# Side-chain choices in a nanobody against an ASCH domain-containing protein

The target is an ASCH domain-containing protein from Nostocales.

Target sequence: MKALSVRQPWAWAIIYALKDIENRGWPIHYRGDILIHAAKTCTKKEYQVAREFCQGMGIVIPDLISLRRGQVIGIVTIVDCKFSQVASGWGLPGQYHWKLENPREITPIPYIGRLGIFEVPDDLVMEVAA

Starting nanobody, numbered sequentially along the chain: ELQLVESGGGLVQAGGSLTVSCAASGSGYDITTMGWSRQAPGKERELVAEISRDGGTNYADTVKGRFTISRDNAKNTLYLQMNSLKPEDTAMYYCAADAADPTGGIQDVYWGQGTQVTVSG

Predicted complex (target, then binder):
């Protein structure tokens, strides 16, 4: 199953806070389900930037120490990708906005993130029952 | 602006050795995984090796036992030691880095311009 490594707390926001745009400097042509891998690294500066961004949207993020890292944490569906010069909700200007839908939890999987889009064995993936 | 500059490519005889390196520069970028990919004429770009910040490595089967990836995190410099080179190792070798920009809001994979490795014989 395809996976993408996303730094915290943005990975948490995709799965738990309805973050529906991932900002990338490159377009994605794939459409469908993708695993969200929470990257092992998160700097205090990144955390603070994200906390302020989320606070402006009325969202309280977990403490840095409680965020899952180095793990696959959920599944989301990529439904569109457009370049935008204009900020839009979670979208930053001058980026490709990867439109995400249907975020859902999985039983967390400790996993080493890879460059770009990578593969995680399907038999490791167990969605949390609704 | 994260910049990746490769060096050390050249012409080498089959059975020989070569080291290529990549210097990464960009104030405030937080680099996690770095790697080497290669592209031979008429072929798709393929991953050769990658190394995480913690030193974990991954190699393509075609280079296992012959190539060694390493990095100096203090200098943000990536190395690939290539031993027992074969004519089929001839390719443009590209450096890549997964990094967050200084604001923390953008994560991307950055690429260098490549260095040519040619193995004759």
């Amino acid at each position: 199953m395809k996976a993408l490594s996303v730094r915290q707390p943005w990975a948490w926001a995709i799965i738990y806070a309805l973050k529906d745009i991932e900002n990338r400097g490159w377009p994605i042509h794939y459409r469908g389900d993708i695993l969200i891998h929470a990257a092992k690294t998160c700097t205090k500066k990144e955390y603070q930037v994200a906390r302020e961004f989320c606070q402006g949207m009325g969202i309280v993020i977990p403490d840095l120490i409680s965020l899952r890292r180095g793990q696959v944490i959920g599944i989301v569906t990529i439904v569109d990708c457009k370049f935008s010069q204009v900020a839009s909700g979670w979208g930053l200007p001058g980026q490709y906005h990867w439109k995400l839908e249907n975020p859902r939890e999985i039983t967390p999987i400790p996993y080493i993130g890879r460059l770009g889009i990578f593969e995680v064995p399907d038999d490791l993936v167990m969605e949390v029952a609704a | 602006e994260l910049q990746l500059v490769e060096s050390g490519g050249g012409l080498v005889q089959a059975g020989g050795s070569l080291t290529v390196s990549c210097a990464a520069s960009g104030s405030g970028y937080d680099i996690t995984t770095m790697g080497w990919s290669r592209q031979a004429p008429g072929k798709e770009r393929e991953l050769v090796a990658e190394i995480s910040r913690d030193g974990g490595t991954n190699y393509a089967d075609t280079v296992k036992g012959r190539f060694t990836i390493s990095r100096d995190n203090a200098k943000n410099t990536l190395y690939l030691q290539m031993n027992s080179l074969k004519p089929e190792d001839t390719a443009m070798y590209y450096c890549a880095a997964d990094a967050a920009d200084p604001t923390g809001g953008i994560q991307d994979v950055y690429w260098g311009q490549g260095t040519q490795v040619t193995v004759s014989g």

Every effect reported here rests on a computed assessment of a predicted interface, so neither structures nor outcomes are measured.

## CDR1 and CDR3 around the target's Arg7

The starting nanobody is our first reference. Its Asp30 forms a salt bridge with the target's Arg7 but lies near the like charge of Glu46. What happens with leucine in place of Asp30?

The predicted effect is negative. The variant has no reliable modelled pose, so there are no new contacts to inspect. Possibly a sizeable hydrophobic side chain sits badly among these charges.

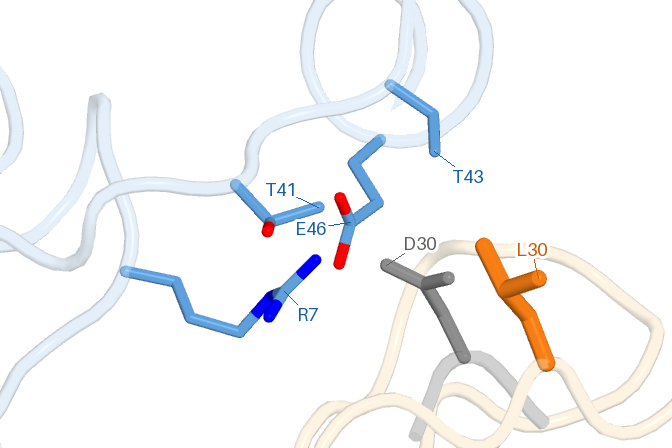
Leucine in place of Asp30, with the old side chain gray, the new one orange, and the target's Arg7, Thr41, Thr43 and Glu46 blue. Each close-up shows one of several predicted models, with close polar atoms joined by dashes; the discussion ignores those that don't recur across predictions.

In CDR3, the binder's Ala100 rests against the target's Glu46. What does tyrosine in place of Ala100 do?

Very little: the predicted effect is neutral, and the reference stands. The ring meets the target's Arg7 and Glu46, and the tyrosine hydrogen-bonds to Trp10. Meanwhile the binder's Pro102 loses its backbone hydrogen bond to target Lys45, so gain and loss may cancel.

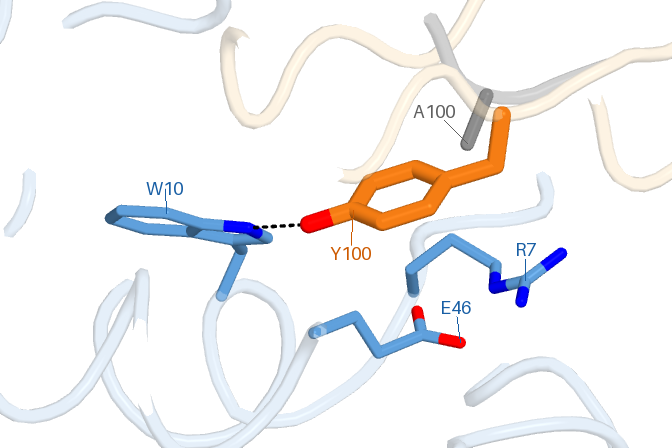
Tyrosine in place of Ala100, beside the target's Arg7, Trp10 and Glu46.

And tyrosine in place of Asp30, the salt-bridge partner of the target's Arg7?

Here the predicted effect is negative, and again the nanobody cannot be placed with confidence. Tyrosine shares leucine's bulk and much of its greasiness, which may be the common difficulty.

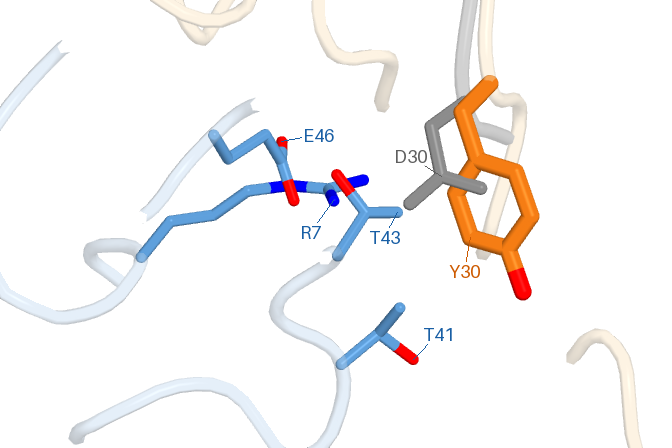
Tyrosine in place of Asp30, with the target's Arg7, Thr41, Thr43 and Glu46.

## Facing Thr41, Leu115 and Leu92

The binder's Arg53 grazes target Thr41, and its Val109 lies against target Leu115. How does a variant fare with both isoleucine in place of Arg53 and aspartate in place of Val109?

The pair has a negative predicted effect and yields no trustworthy pose. A carboxylate beside a leucine could lose water without gaining a partner, but the two substitutions cannot be judged separately.

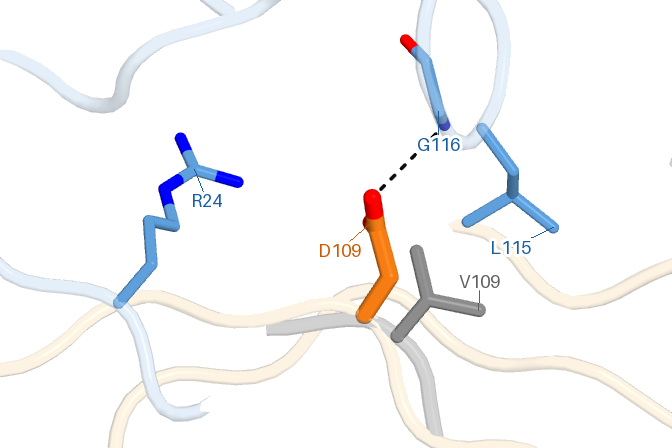
Aspartate in place of Val109, near the target's Arg24, Leu115 and Gly116.

Thr32, in the binder's CDR1, leans on the target's Thr41. What would you expect from aspartate in place of Thr32?

The predicted effect is strongly positive, and this variant becomes the reference. Asp32 keeps the contact and adds a hydrogen bond to Thr41, while the binder's Gln107 now reaches target Val6. A carboxylate suits a threonine hydroxyl and may help seat the loops, even though binder Arg53 comes near the like charge of target Arg7.

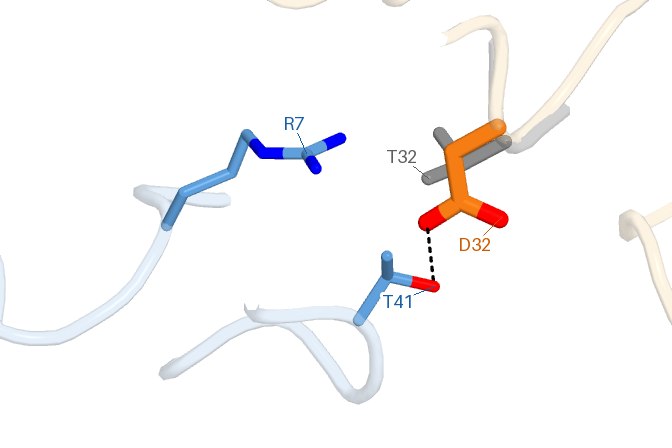
Aspartate in place of Thr32, with the target's Arg7 and Thr41.

Asp32 now bonds to target Thr41, and the binder's Ile106 touches target Leu92. What follows from isoleucine in place of Asp32 together with tyrosine in place of Ile106?

Their predicted effect is negative, so neither is kept. Tyr106 contacts the target's Trp10, Asn23 and Leu92 and hydrogen-bonds to Glu22. Ile32, however, touches Thr41 without a hydrogen bond, and the binder's Asp30 loses its salt bridge. The losses in CDR1 may outweigh the gains in CDR3, though either substitution could be responsible.

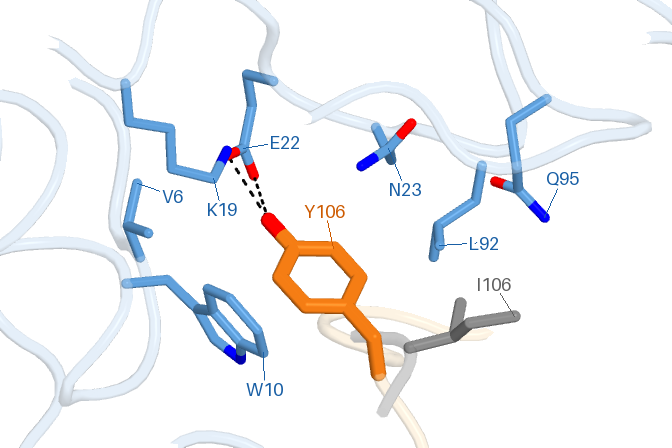
Tyrosine in place of Ile106, among target residues including Trp10, Glu22, Asn23 and Leu92.

## CDR3 near the target's Trp10

The binder's Gly105 only brushes the target's Trp10 and Leu92. What about tyrosine in place of Gly105?

A large positive effect is predicted, and Tyr105 joins Asp32 in the reference. The ring settles against the target's Trp10, Val49 and Phe53, probably covering a hydrophobic patch that glycine leaves open. Elsewhere, binder Thr33 gains a hydrogen bond to the backbone of target Gly113, while Asp32 loses contact with Thr41.

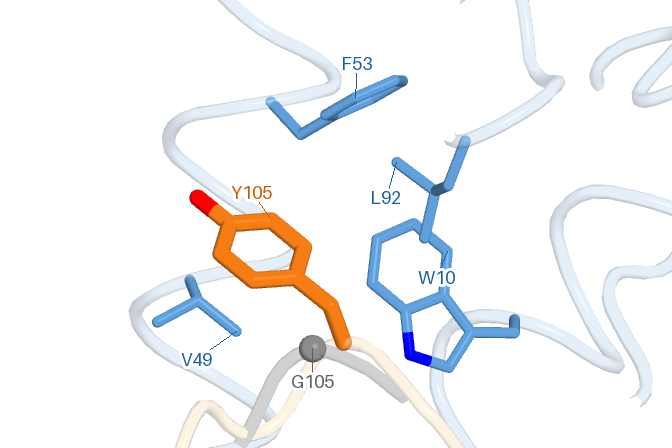
Tyrosine in place of Gly105, with the target's Trp10, Val49, Phe53 and Leu92.

Next door, the binder's Gly104 skims the target's Trp10, Glu46 and Val49. How does asparagine in place of Gly104 compare?

Its predicted effect is negative. Asn104 makes only faint contact with target Leu92. Asp32 regains target Thr41, but Tyr105 exchanges target Trp10 for Lys45, and Ala100 leaves target Glu46. Glycine may allow a loop shape that positions the neighbouring ring.

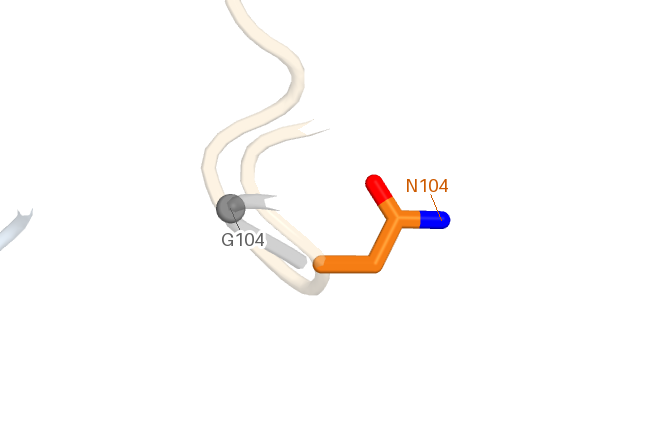
Asparagine in place of Gly104, with the old binder laid onto the new pose and no target residue close enough to draw.

## CDR1 along Leu115 and Arg7

Besides bonding to target Gly113, the binder's Thr33 sits against target Leu115. What does tyrosine in place of Thr33 bring?

The predicted effect is neutral, and threonine stays. Tyrosine hydrogen-bonds to the target's Ser5 and spreads across Gly113, Arg114 and Leu115. The bond to Gly113 disappears, though, and binder Arg53 again approaches target Arg7, perhaps offsetting the broader contact.

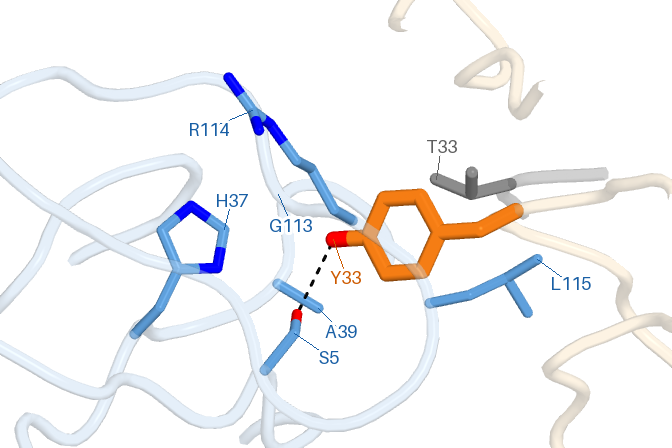
Tyrosine in place of Thr33, with target residues including Ser5, Gly113, Arg114 and Leu115.

In this reference, the binder's Asp30 holds target Arg7 through both a salt bridge and a backbone hydrogen bond, touches Thr43, and remains near Glu46. What happens with glycine in place of Asp30?

Essentially no effect is predicted, and the reference keeps aspartate. The backbone bond survives, and the binder's Asp32 recovers its bond to target Thr41. The salt bridge thus looks dispensable, perhaps because repulsion from Glu46 vanishes with it.

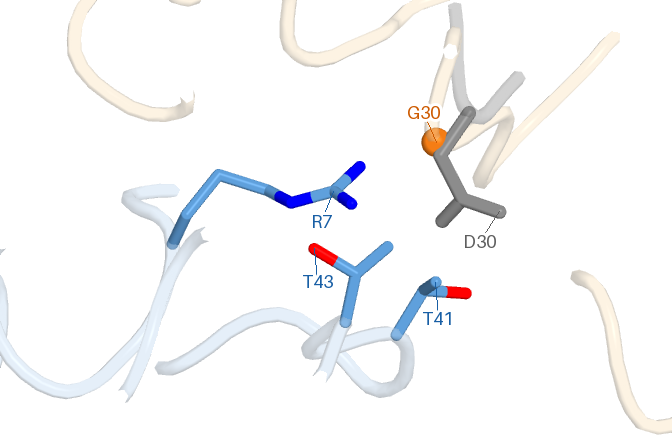
Glycine in place of Asp30, beside the target's Arg7, Thr41 and Thr43.

Starting from those same contacts, what about phenylalanine in place of Asp30?

This time the predicted effect is negative. The backbone bond persists and the ring meets the target's Thr43, Lys45 and Glu46, while binder Ala100 loses Glu46. With glycine tolerated and leucine, tyrosine and phenylalanine disfavored, hydrophobic bulk in polar surroundings seems a likelier problem than the missing charge.

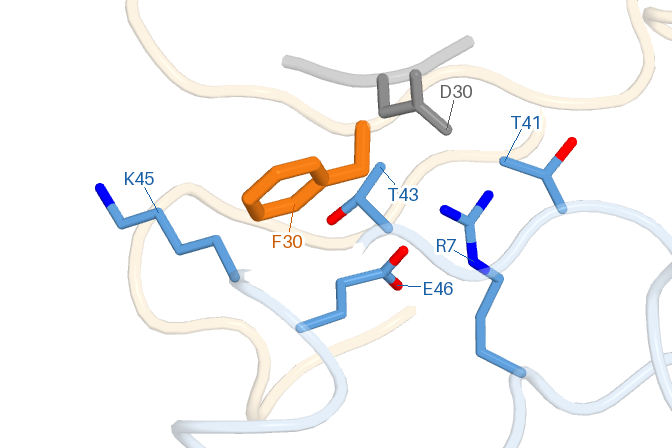
Phenylalanine in place of Asp30, with the target's Arg7, Thr41, Thr43, Lys45 and Glu46.

## CDR3 at the target's strands

The binder's Gln107 hydrogen-bonds to the target's backbone at Ser5 and Arg7, bonds to Arg24, and lies against Val6. How does leucine in place of Gln107 fare?

The predicted effect is strongly negative. Leucine touches the target's Arg7 and Glu46 but makes none of those bonds. Arg7 also parts from the binder's Asp30 and pairs with its Asp98 instead. The glutamine amide probably anchors CDR3 in a way that a hydrocarbon of similar size cannot.

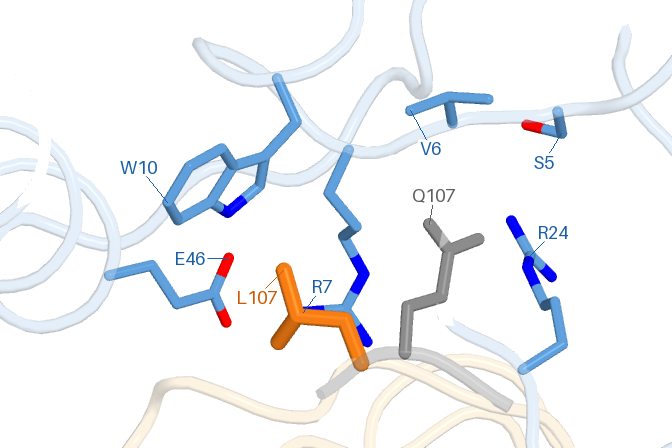
Leucine in place of Gln107, among target residues including Ser5, Val6, Arg7, Arg24 and Glu46.

## CDR2 and the target's Ile112 to Gly116 loop

The binder's Arg53 now rests on target Thr41. Does leucine in place of Arg53 matter?

Hardly: with a neutral predicted effect, the reference is unchanged. Leucine keeps only a glancing contact with Thr41, suggesting that arginine contributes little here on balance.

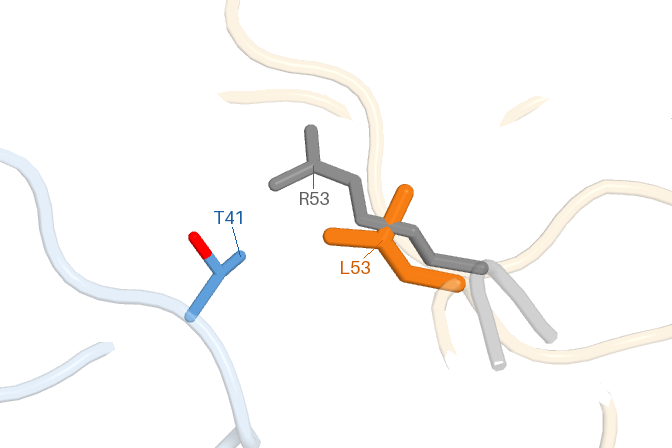
Leucine in place of Arg53, next to the target's Thr41.

The binder's Gly56 scarcely reaches target Ile112, and its Val109 now only skirts target Leu115 and Gly116. What comes of aspartate in place of Gly56 plus leucine in place of Val109?

Together they have a positive predicted effect, and both enter the reference. Asp56 lies against Ile112, and Leu109 against Leu115. Each longer side chain may close a gap, but no variant isolates either contribution.

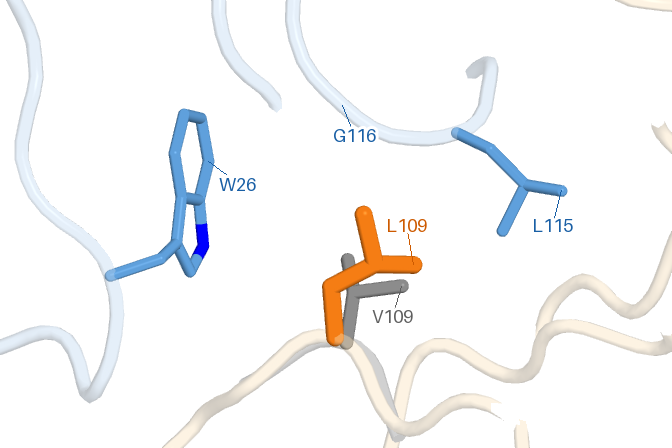
Leucine in place of Val109, with the target's Trp26, Leu115 and Gly116.

The binder's Asn58 lies along the target's Arg114. What would tyrosine in place of Asn58 change?

The effect is predicted to be neutral, so asparagine remains. Tyrosine contacts the same arginine, while binder Glu50 gains a salt bridge to it and a contact with target Leu115. The contacts do not explain why these additions bring no benefit.

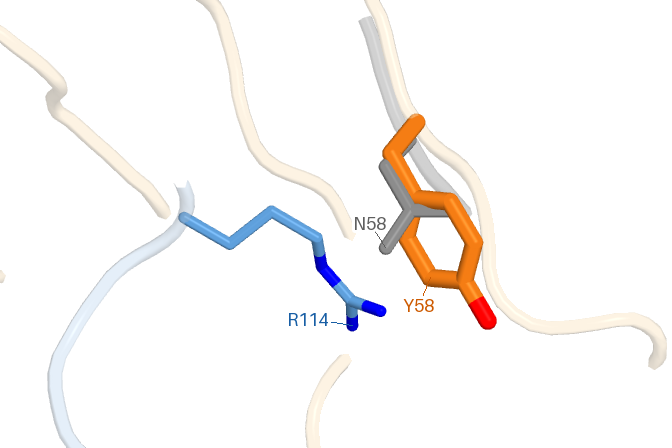
Tyrosine in place of Asn58, beside the target's Arg114.

## The whole interface

The best variant overall carries Asp32, Asp56, Tyr105 and Leu109. Relative to the start, their combined predicted effect is strongly positive, and the interface is modelled with confidence.

Its sequence: ELQLVESGGGLVQAGGSLTVSCAASGSGYDIDTMGWSRQAPGKERELVAEISRDGDTNYADTVKGRFTISRDNAKNTLYLQMNSLKPEDTAMYYCAADAADPTGYIQDLYWGQGTQVTVSG

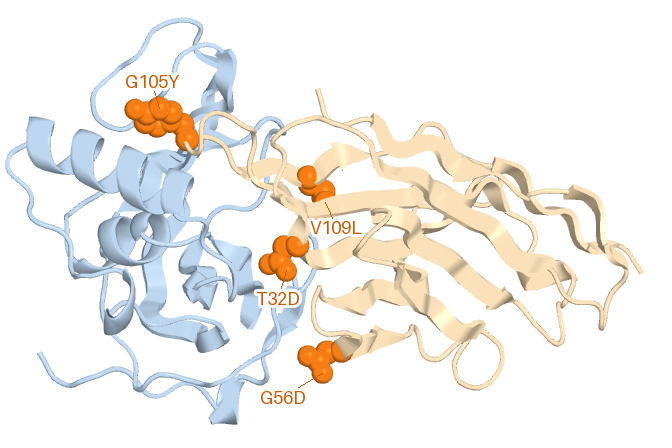
The whole final complex, with the target pale blue, the binder pale orange, and side chains that differ from the start as orange spheres.

So what does this target want from a binder? In CDR3, the predictions favor glutamine at 107 to bond with the target's backbone, an aromatic ring at 105 over the target's Trp10, Val49 and Phe53, and glycine at 104. In CDR1 they favor aspartate at 32, near target Thr41, although its hydrogen bond comes and goes between models. Asp56 and Leu109 are favored as a pair, against the target's Ile112 and Leu115.

The binder's Glu50 and Asp108 also bond to the target's backbone, and Asp54 pairs with target Lys40, but no variant tests them.

The predictions argue against hydrophobic bulk at binder position 30, against trading the amide at 107 for a hydrocarbon and, less certainly, against a negative charge at 109. Tyrosine at 33, 58 or 100 brings no predicted gain, so a larger side chain is not enough in itself.